# Mutating a nanobody against a streptococcal DUF2187 protein

The target is a DUF2187 domain-containing protein from Streptococcus.

Target sequence: MNLTIKAGDYVKVLRNGEFHNIVQVKRIYGSVIETTHGIYNADTLASRINKTCIISGVVTWEDFHG

Starting nanobody, numbered sequentially rather than by an antibody scheme: QVQLVESGGGMVQPGGSLRLSCAASGFTGRPGGMSWVRRAPGKGPEWVSTISGSGGTIYYADSVKGRFTISRDNAKNTLYLQMNSLKPEDTALYYCARYRYDEEELTVTIYWGQGTQVTVSS

Here is the predicted structure of the unmutated complex.
């Protein structure tokens, strides 16, 4: 199973494992995911600024179980 | 073809331990980051832990910190989750996820397997 994240997609952000907000991906380049609220590492989906914030694959995960 | 296969689930009593494995195959290039995600009966998916491609950076959900340890062996393309001090609320289907950044398509793909069941009950 797989799902792809690209520019324009909306993704959920978790803080300490709990829902925090929804952001829009502005662009992906150089192993960086730039969003409307934060910059994330494409390797881990974790924020480069606040290590407790991670892009959740859960938004995309639910599409496989729906 | 890429594939992720989870194993090591089972039935244990509260306070017990299990070690989950996830064998990755068909992936080429640099190792991608990997995660464990679990889904309890009647609930949505819950992120558990993430480890970077190199293994140098690790994150845990607050609910498992101090009890679970994520690790990887890149020579074997295998991800592990050591689960100690298990509680009934850890009962779930545990999925392995792997990330792949595609610099040509400017995308990140998330791959995951079918899961392995962990049941913690008396």
């Amino acid at each position: 199973m797989n799902l792809t994240i690209k520019a324009g997609d909306y993704v959920k952000v978790l803080r300490n494992g709990e829902f925090h907000n929804i952001v829009q991906v502005k662009r992906i380049y150089g192993s960086v995911i730039e969003t409307t609220h934060g910059i994330y590492n494409a390797d881990t989906l974790a924020s480069r600024i606040n290590k407790t914030c991670i892009i959740s694959g859960v938004v995309t995960w639910e599409d496989f179980h729906g | 073809q890429v594939q992720l296969v989870e194993s090591g689930g089972g039935m244990v009593q509260p306070g017990g331990s299990l070690r989950l494995s996830c064998a990755a195959s068909g992936f080429t290039g640099r190792p991608g980051g990997m995660s464990w995600v679990r889904r309890a009966p009647g609930k949505g998916p819950e992120w558990v832990s993430t480890i970077s491609g190199s293994g140098g950076t690790i994150y845990y959900a607050d609910s498992v910190k101090g009890r679970f340890t994520i690790s990887r062996d890149n020579a074997k393309n295998t991800l592990y989750l050591q689960m100690n001090s298990l509680k009934p609320e850890d009962t779930a289907l545990y999925y392995c996820a792997r990330y792949r950044y595609d610099e040509e398509e400017l995308t990140v793909t998330i791959y995951w397997g079918q899961g392995t069941q962990v049941t913690v009950s008396s």

All structures and effects on binding below are a prediction model's plausible guesses, not measurements.

## Step 1: Tyr59Arg

Tyr59Arg, in the binder's CDR2, ranks lower than the starting design, which remains the reference (the best design so far). The tyrosine lies against target Thr44, Ala46 and Ile54, while the arginine variant cannot be placed on the target with confidence. A flexible, charged side chain is probably a poor substitute for a flat ring on this largely nonpolar patch.

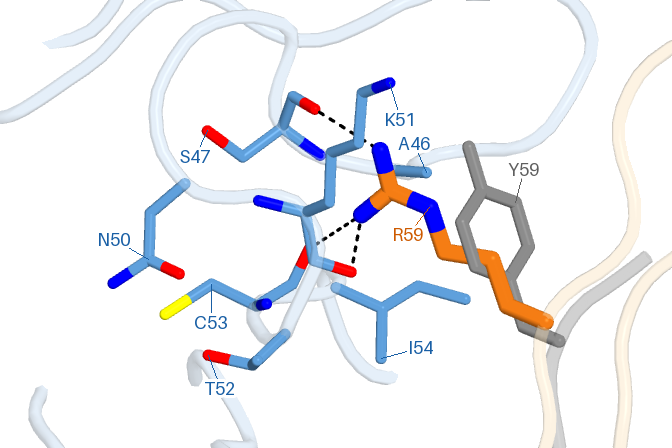
Tyr59Arg, with the old side chain in gray, the new one in orange and target residues, including Ala46, Lys51 and Ile54, in blue. These views use one predicted model apiece and draw its polar contacts as dashes; the text goes by what most predictions agree on, which may be fewer bonds.

## Step 2: Tyr101Phe

In CDR3, Tyr101Phe comes out behind in the prediction. Binder Tyr101 rests on target Ile28, Gly30, Ser31 and Ala42 and hydrogen bonds to the Gly30 backbone. Phenylalanine keeps the ring but lacks the hydroxyl, and no reliable complex emerges, suggesting that the hydrogen bond helps seat the loop.

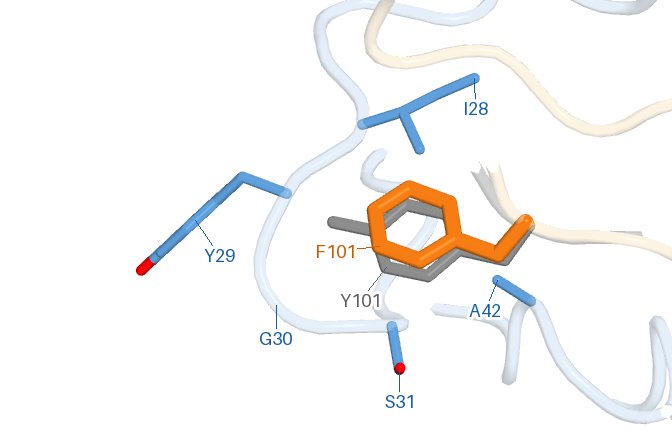
Tyr101Phe beside target Ile28, Gly30, Ser31 and Ala42.

## Step 3: Tyr99Met

Tyr99Met, also in CDR3, ranks higher and becomes the reference. Tyrosine touches target Thr44 and Leu45; methionine keeps both and reaches Asp43 too. Binder Ile110 now meets target Leu45, although framework Pro45 loses target Val58 and Trp61, and framework Tyr95 also loses Trp61. A slimmer, flexible hydrophobic side chain may let CDR3 settle more closely around Leu45, outweighing those losses.

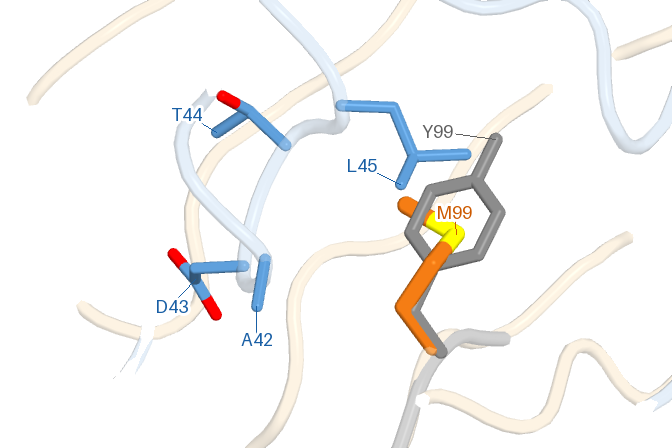
Tyr99Met with target Ala42, Asp43, Thr44 and Leu45.

## Step 4: Tyr101Gly

Tyr101Gly ranks far worse than the new reference. Glycine removes both the ring that covers target Ile28 and Ala42 and the hydroxyl that bonds to Gly30, and the binder's position becomes uncertain. The penalty exceeds that of phenylalanine, so the ring probably matters in its own right, though glycine may also loosen the loop.

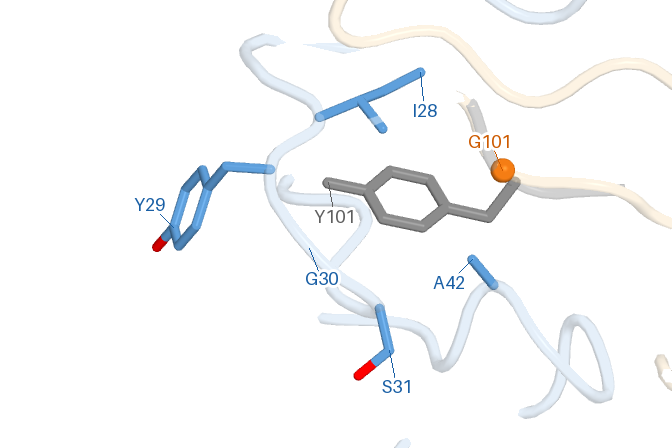
Tyr101Gly next to target residues Ile28 through Ser31 and Ala42.

## Step 5: Thr109His

The CDR3 mutation Thr109His is predicted to be deleterious. Threonine packs against target Asn2 and hydrogen bonds to Thr4; histidine keeps only the hydrogen bond. Binder Trp112 loses Asn2 as well. New contacts from binder Pro45 to target Trp61, and from binder Ile110 to target Leu3 and Ile5, apparently do not compensate. This stretch of binder pairs with the target's first strand, so a compact, strand-favoring threonine may suit it better.

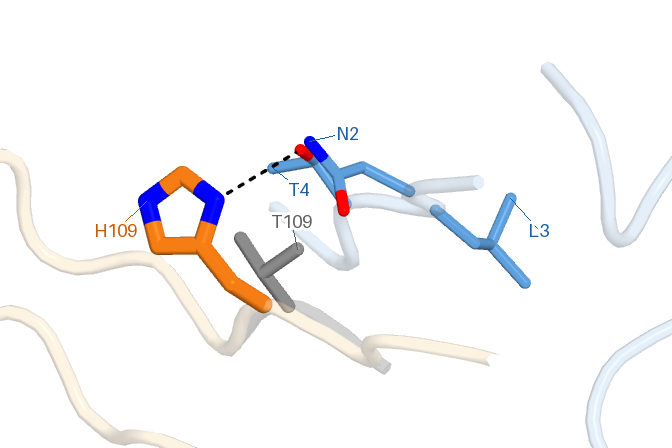
Thr109His opposite target Asn2, Leu3 and Thr4.

## Step 6: Ala97Ile + Met99Tyr

Together in CDR3, Ala97Ile + Met99Tyr come out far behind in the prediction. Binder position 97 has no consistent target contact with either side chain. The restored tyrosine holds only target Leu45, giving up Asp43 and Thr44. Binder Tyr59, Ile110 and Trp112 lose target Thr44, Leu45 and Asn2, respectively, while binder Tyr101 gains a hydrogen bond to the target Ser31 backbone and Ile110 gains target Ile5. Undoing step 3 likely explains part of the drop, and extra bulk at the loop's base may add the rest.

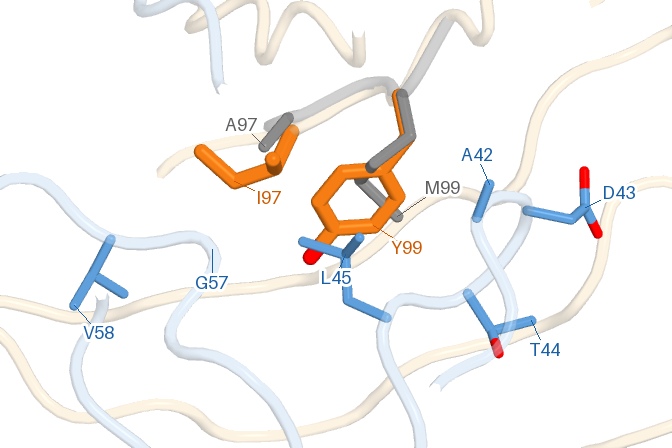
Ala97Ile + Met99Tyr with target Ala42 through Leu45, Gly57 and Val58.

## Step 7: Gly32Ser + Met99Tyr

Gly32Ser in CDR1, combined with Met99Tyr, ranks lower than the reference. Binder residue 32 only grazes target Asp43 before and after, and tyrosine here touches the same target residues as methionine. Framework Asp62 gains a main-chain hydrogen bond with target Asn16, while binder Tyr59 loses target Thr44. These contacts do not clearly explain the result, but the return to tyrosine could be enough to account for it.

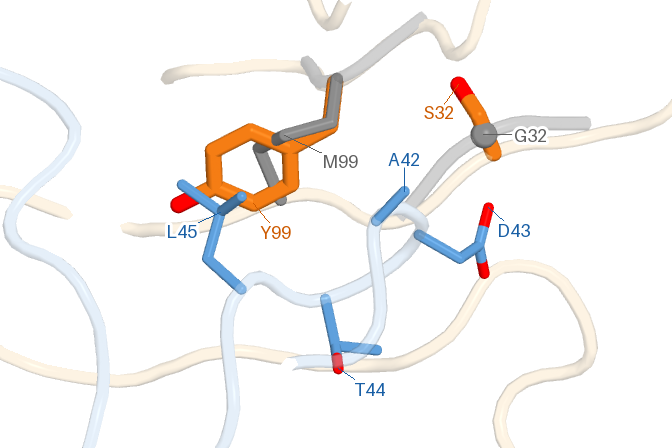
Gly32Ser + Met99Tyr near target Asp43, Thr44 and Leu45.

## Step 8: Val108Leu

With Val108Leu in CDR3, the design ranks far lower. Valine pairs its backbone with target Ile5 and sets its side chain among target Ile28, Ile33 and Ala42. The leucine variant has no dependable binding arrangement. Both residues are hydrophobic, so leucine's greater length or different branching is the likely problem.

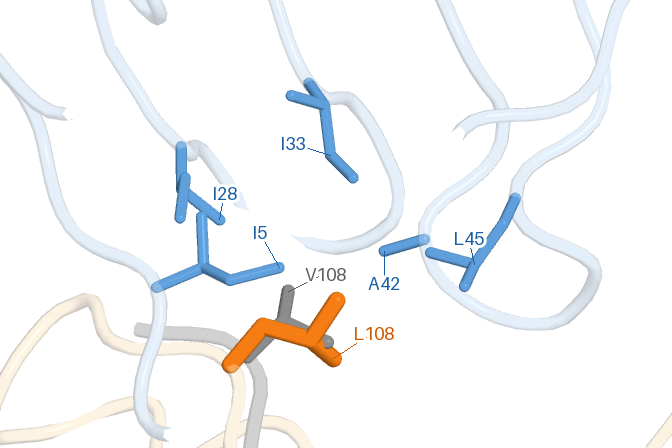
Val108Leu among target Ile5, Ile28, Ile33, Ala42 and Leu45.

## Step 9: Tyr59Phe + Tyr101Gly

The pair Tyr59Phe + Tyr101Gly is predicted to be strongly deleterious. In the reference, binder Tyr59 lies on target Thr44, Ala46, Lys51 and Ile54, and binder Tyr101 holds the target loop around Gly30. The variant's placement is too uncertain to assign contacts. Since Tyr101Gly alone already ranks far worse, this says little about the hydroxyl of Tyr59.

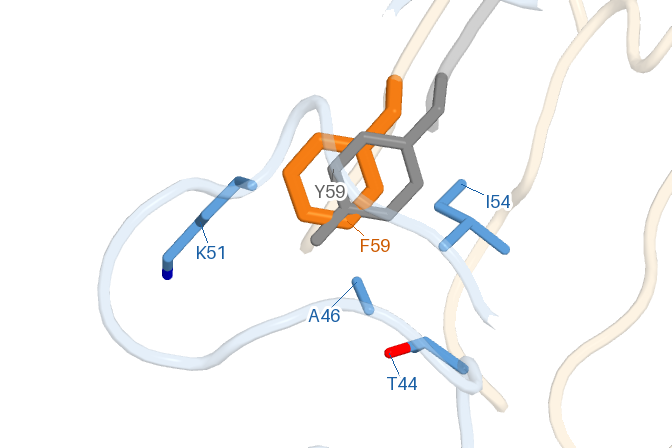
Tyr59Phe with target Thr44, Ala46, Lys51 and Ile54.

## Step 10: Met99Asn + Ile110Glu

Met99Asn + Ile110Glu, both in CDR3, rank far below the reference. Both original side chains touch target Leu45, and the isoleucine also contacts target Gly57 and pairs its backbone with Leu3. The model finds no convincing complex for the variant. Burying an amide and a negative charge beside a leucine would plausibly be costly, though their effects cannot be separated here.

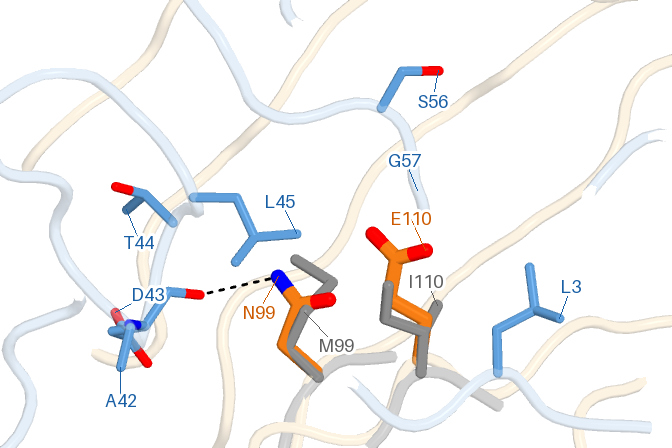
Met99Asn + Ile110Glu with target Leu3, Ala42 through Leu45, Ser56 and Gly57.

## Step 11: Val108Ala

Val108Ala falls far behind in the prediction. Alanine lacks the branches with which valine reaches target Ile28, Ile33 and Ala42, and the binder no longer docks with confidence. With both a smaller and a larger hydrophobic residue faring badly, this pocket appears to select for valine's size and shape.

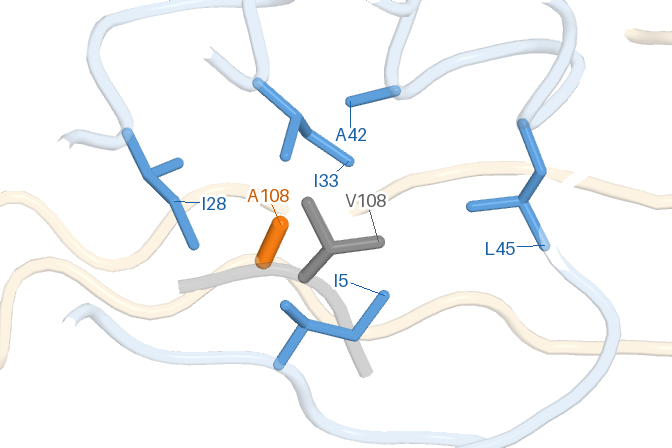
Val108Ala facing target Ile5, Ile28, Ile33 and Ala42.

## Step 12: Ile110Leu

Ile110Leu ranks much worse than the reference. Isoleucine sits against target Leu45 and Gly57 while its backbone bonds to Leu3; with leucine, the geometry of the complex is unresolved. The two are isomers, which points to shape. Branching next to the backbone, as in binder Val108 and Thr109, may support both the extended strand and its fit to the target.

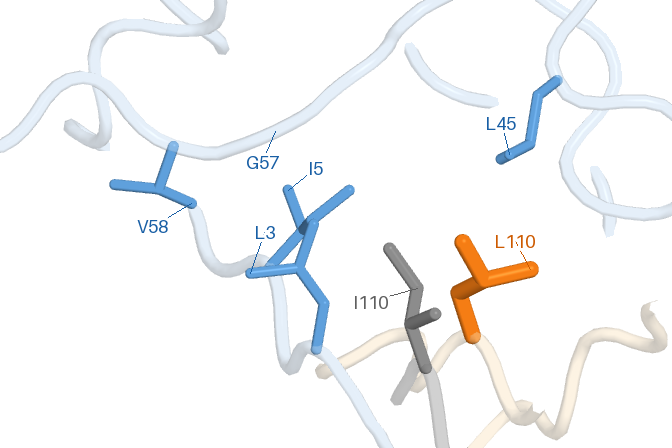
Ile110Leu amid target Leu3, Ile5, Leu45, Gly57 and Val58.

## Step 13: Met99Ser

The prediction puts Met99Ser behind the reference. Serine still touches target Leu45, but trades packing on Asp43 and Thr44 for hydrogen bonds to the Ala42 and Asp43 backbone. Binder Gly33 and Gly53 each lose a hydrogen bond to target Asp43, and binder Tyr59 loses target Thr44, although binder Tyr101 picks up target Tyr29. The new polar bonds seem to come at the expense of the hold that CDR1 and CDR2 have on the same target loop.

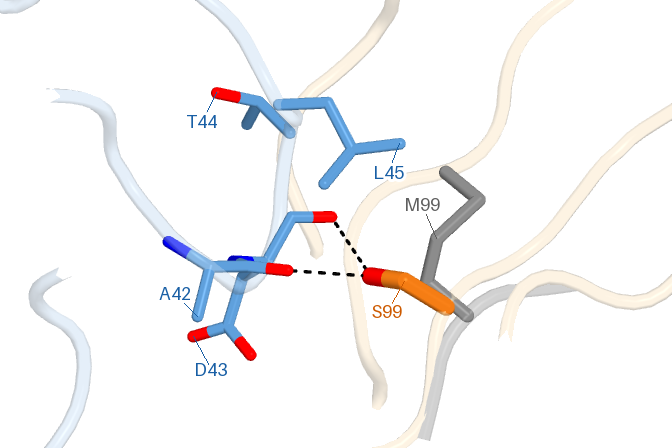
Met99Ser alongside target Ala42, Asp43, Thr44 and Leu45.

## Step 14: Ser52His + Ile110Trp

Ser52His in CDR2 plus Ile110Trp ranks far lower. Binder Ser52 originally just brushes target Asp43 and Thr44, while binder Ile110 fits against target Leu45 and Gly57. With both enlarged, no trustworthy pose is found. The leucine result makes tryptophan at 110 a reasonable suspect, but histidine could crowd the interface too.

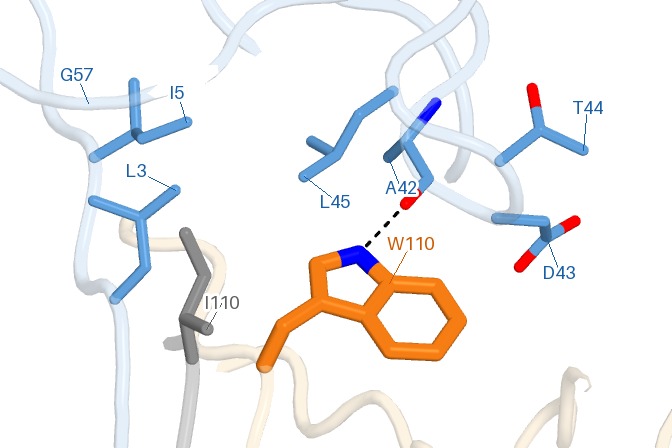
Ile110Trp with target Leu3, Ile5, Ala42 through Leu45 and Gly57.

## Step 15: Leu106Ala

The CDR3 mutation Leu106Ala is predicted to be beneficial and joins Met99 in the reference. Leucine makes only glancing contact with target Lys6 and Ile28, and alanine is similarly marginal, skimming those residues and Ile5. Binder Tyr101 gains a hydrogen bond to the target Ser31 backbone while giving up its packing on Gly30. Framework Pro45 and Trp112 pick up target Trp61 and Phe64, respectively. The benefit is probably indirect: trimming a little-used side chain may let its neighbors settle better.

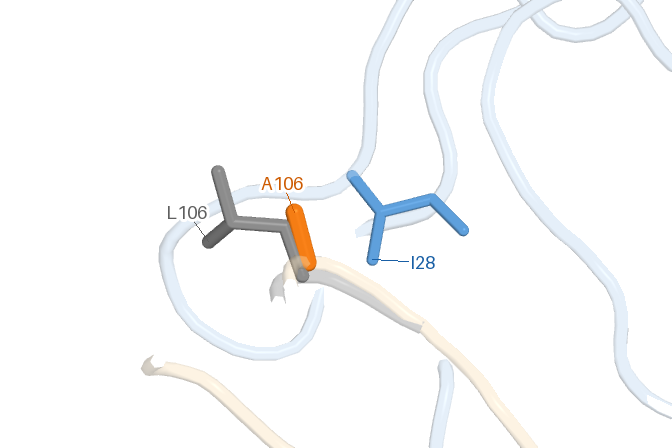
Leu106Ala near target Ile28.

## Step 16: Ser52Val

Against the updated reference, Ser52Val ranks far worse. The serine has only faint contact with target Asp43 and Thr44, yet the valine variant cannot be positioned reliably. Lost contacts alone hardly explain this. A branched, nonpolar group may be unwelcome beside Asp43, which hydrogen bonds to the backbone of the adjacent binder Gly53.

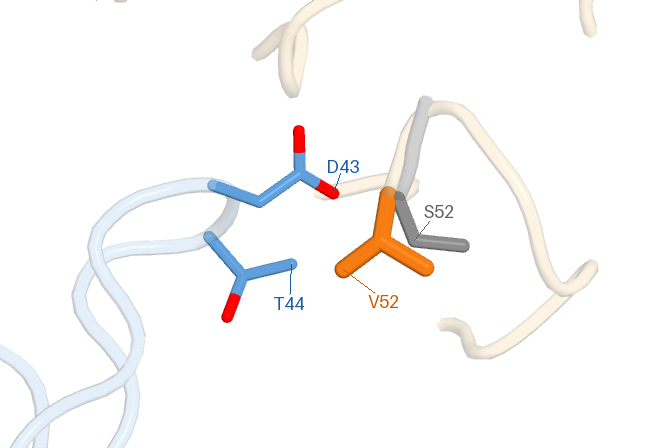
Ser52Val, laid onto the earlier design's pose, with target Asp43 and Thr44.

## Step 17: Gly32Ser + Thr57Asp

Gly32Ser + Thr57Asp, in CDR1 and CDR2, come out ahead in the prediction, and both are carried forward. Binder residue 32 still only grazes target Asp43, and residue 57 has no lasting target contact in either form. Framework Asp62 gains a main-chain hydrogen bond with target Asn16. That bond also appears in step 7, which shares Gly32Ser, hinting at a small shift in how the binder sits. Neither mutation is tested alone, so the credit belongs to the pair.

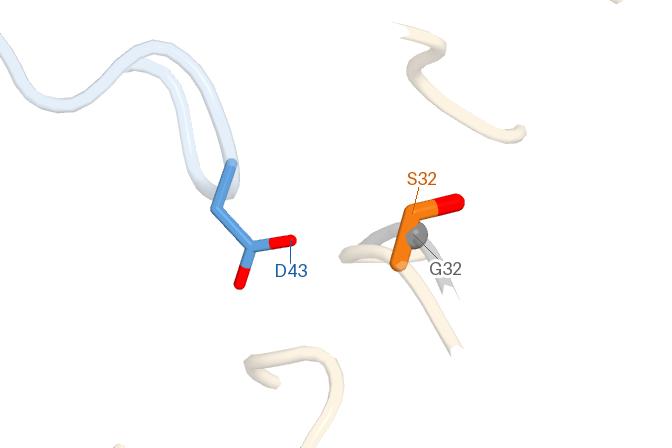
Gly32Ser beside target Asp43.

## Step 18: Met99Tyr

On this background, Met99Tyr ranks lower, and methionine stays. Both side chains contact target Asp43, Thr44 and Leu45, but with tyrosine, binder Tyr59 loses target Thr44 and binder Ile110 loses target Leu45. The latter mirrors step 3 and supports the idea that methionine helps by leaving its neighbors room to pack.

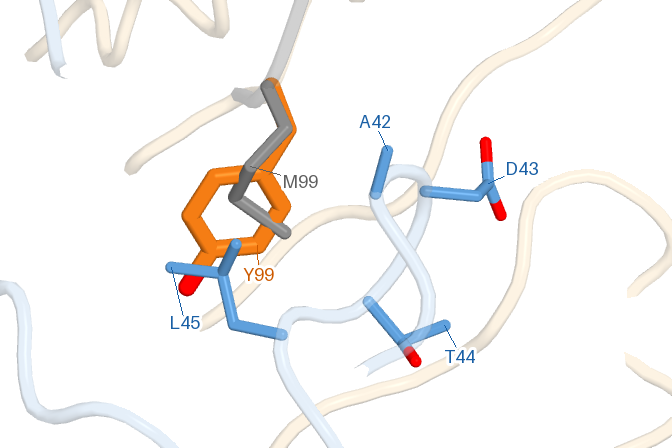
Met99Tyr against target residues Ala42 through Leu45.

## Step 19: Gly33Asp

Gly33Asp, in CDR1, is predicted to be highly deleterious. The glycine hydrogen bonds through its backbone to target Asp43, whereas the aspartate variant yields no credible complex. A side chain here probably obstructs that close approach, and this one would also bring like charges together.

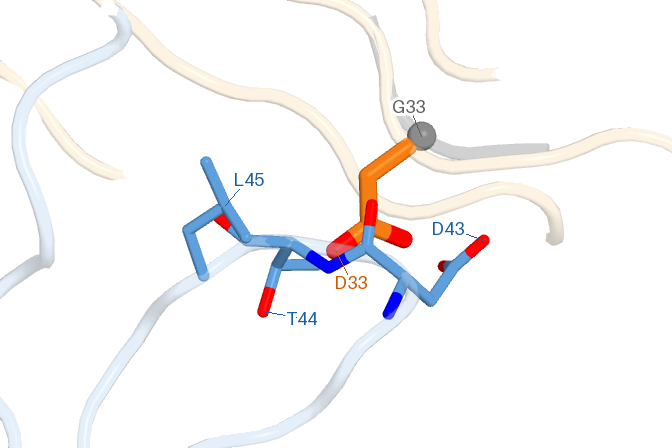
Gly33Asp, superimposed on the earlier design's pose, with target Asp43, Thr44 and Leu45.

## The resulting design: Gly32Ser + Thr57Asp + Tyr99Met + Leu106Ala

The best design overall is the reference from step 17. It ranks far higher than the starting nanobody, and its interface is predicted with confidence.

Final sequence: QVQLVESGGGMVQPGGSLRLSCAASGFTGRPSGMSWVRRAPGKGPEWVSTISGSGGDIYYADSVKGRFTISRDNAKNTLYLQMNSLKPEDTALYYCARMRYDEEEATVTIYWGQGTQVTVSS

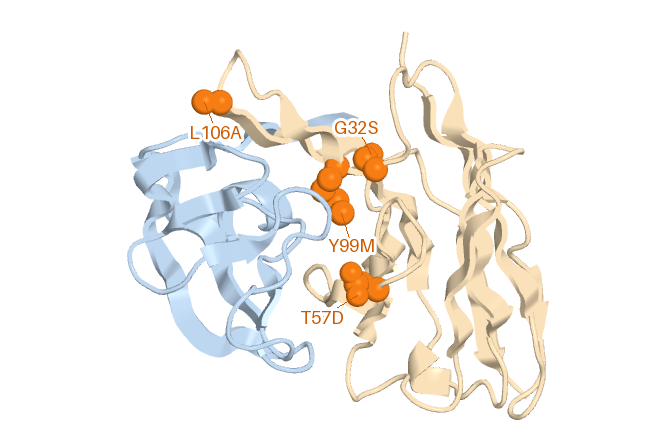
The whole final complex, with the target in pale blue, the binder in pale orange and side chains that differ from the start as orange spheres.

## What the predictions favor against this target

The predictions favor a binder that lays a strand along the target's N-terminus, with the backbones of binder Val108, Ile110 and Trp112 pairing with target Ile5, Leu3 and Met1. Among the residues tried, β-branched ones do best here: valine at 108 for the pocket formed by target Ile28, Ile33 and Ala42, threonine at 109 for target Asn2 and Thr4, and isoleucine at 110 for target Leu45. Nearby, binder position 101 favors tyrosine, with a ring for packing and a hydroxyl for the target backbone at Gly30 and Ser31.

The other anchor is the target loop from Ala42 to Ala46. It favors a flexible, hydrophobic methionine at binder position 99, tyrosine over arginine at 59, and a small serine at 52, with binder Gly33 and Gly53 offering their backbones to target Asp43. Framework Trp47 and Asp62, which are never varied, extend the modelled interface around target Leu14 and Asn16. At the binder's margins, alanine at 106 and the pairing of Ser32 with Asp57 are favored despite little direct contact.

The changes to avoid, by these predictions, are resizing or rebranching binder residues 108 and 110, even to leucine, stripping the hydroxyl or ring from Tyr101, placing tyrosine or serine at 99, and adding bulk or negative charge close to target Asp43 through positions 33 and 52.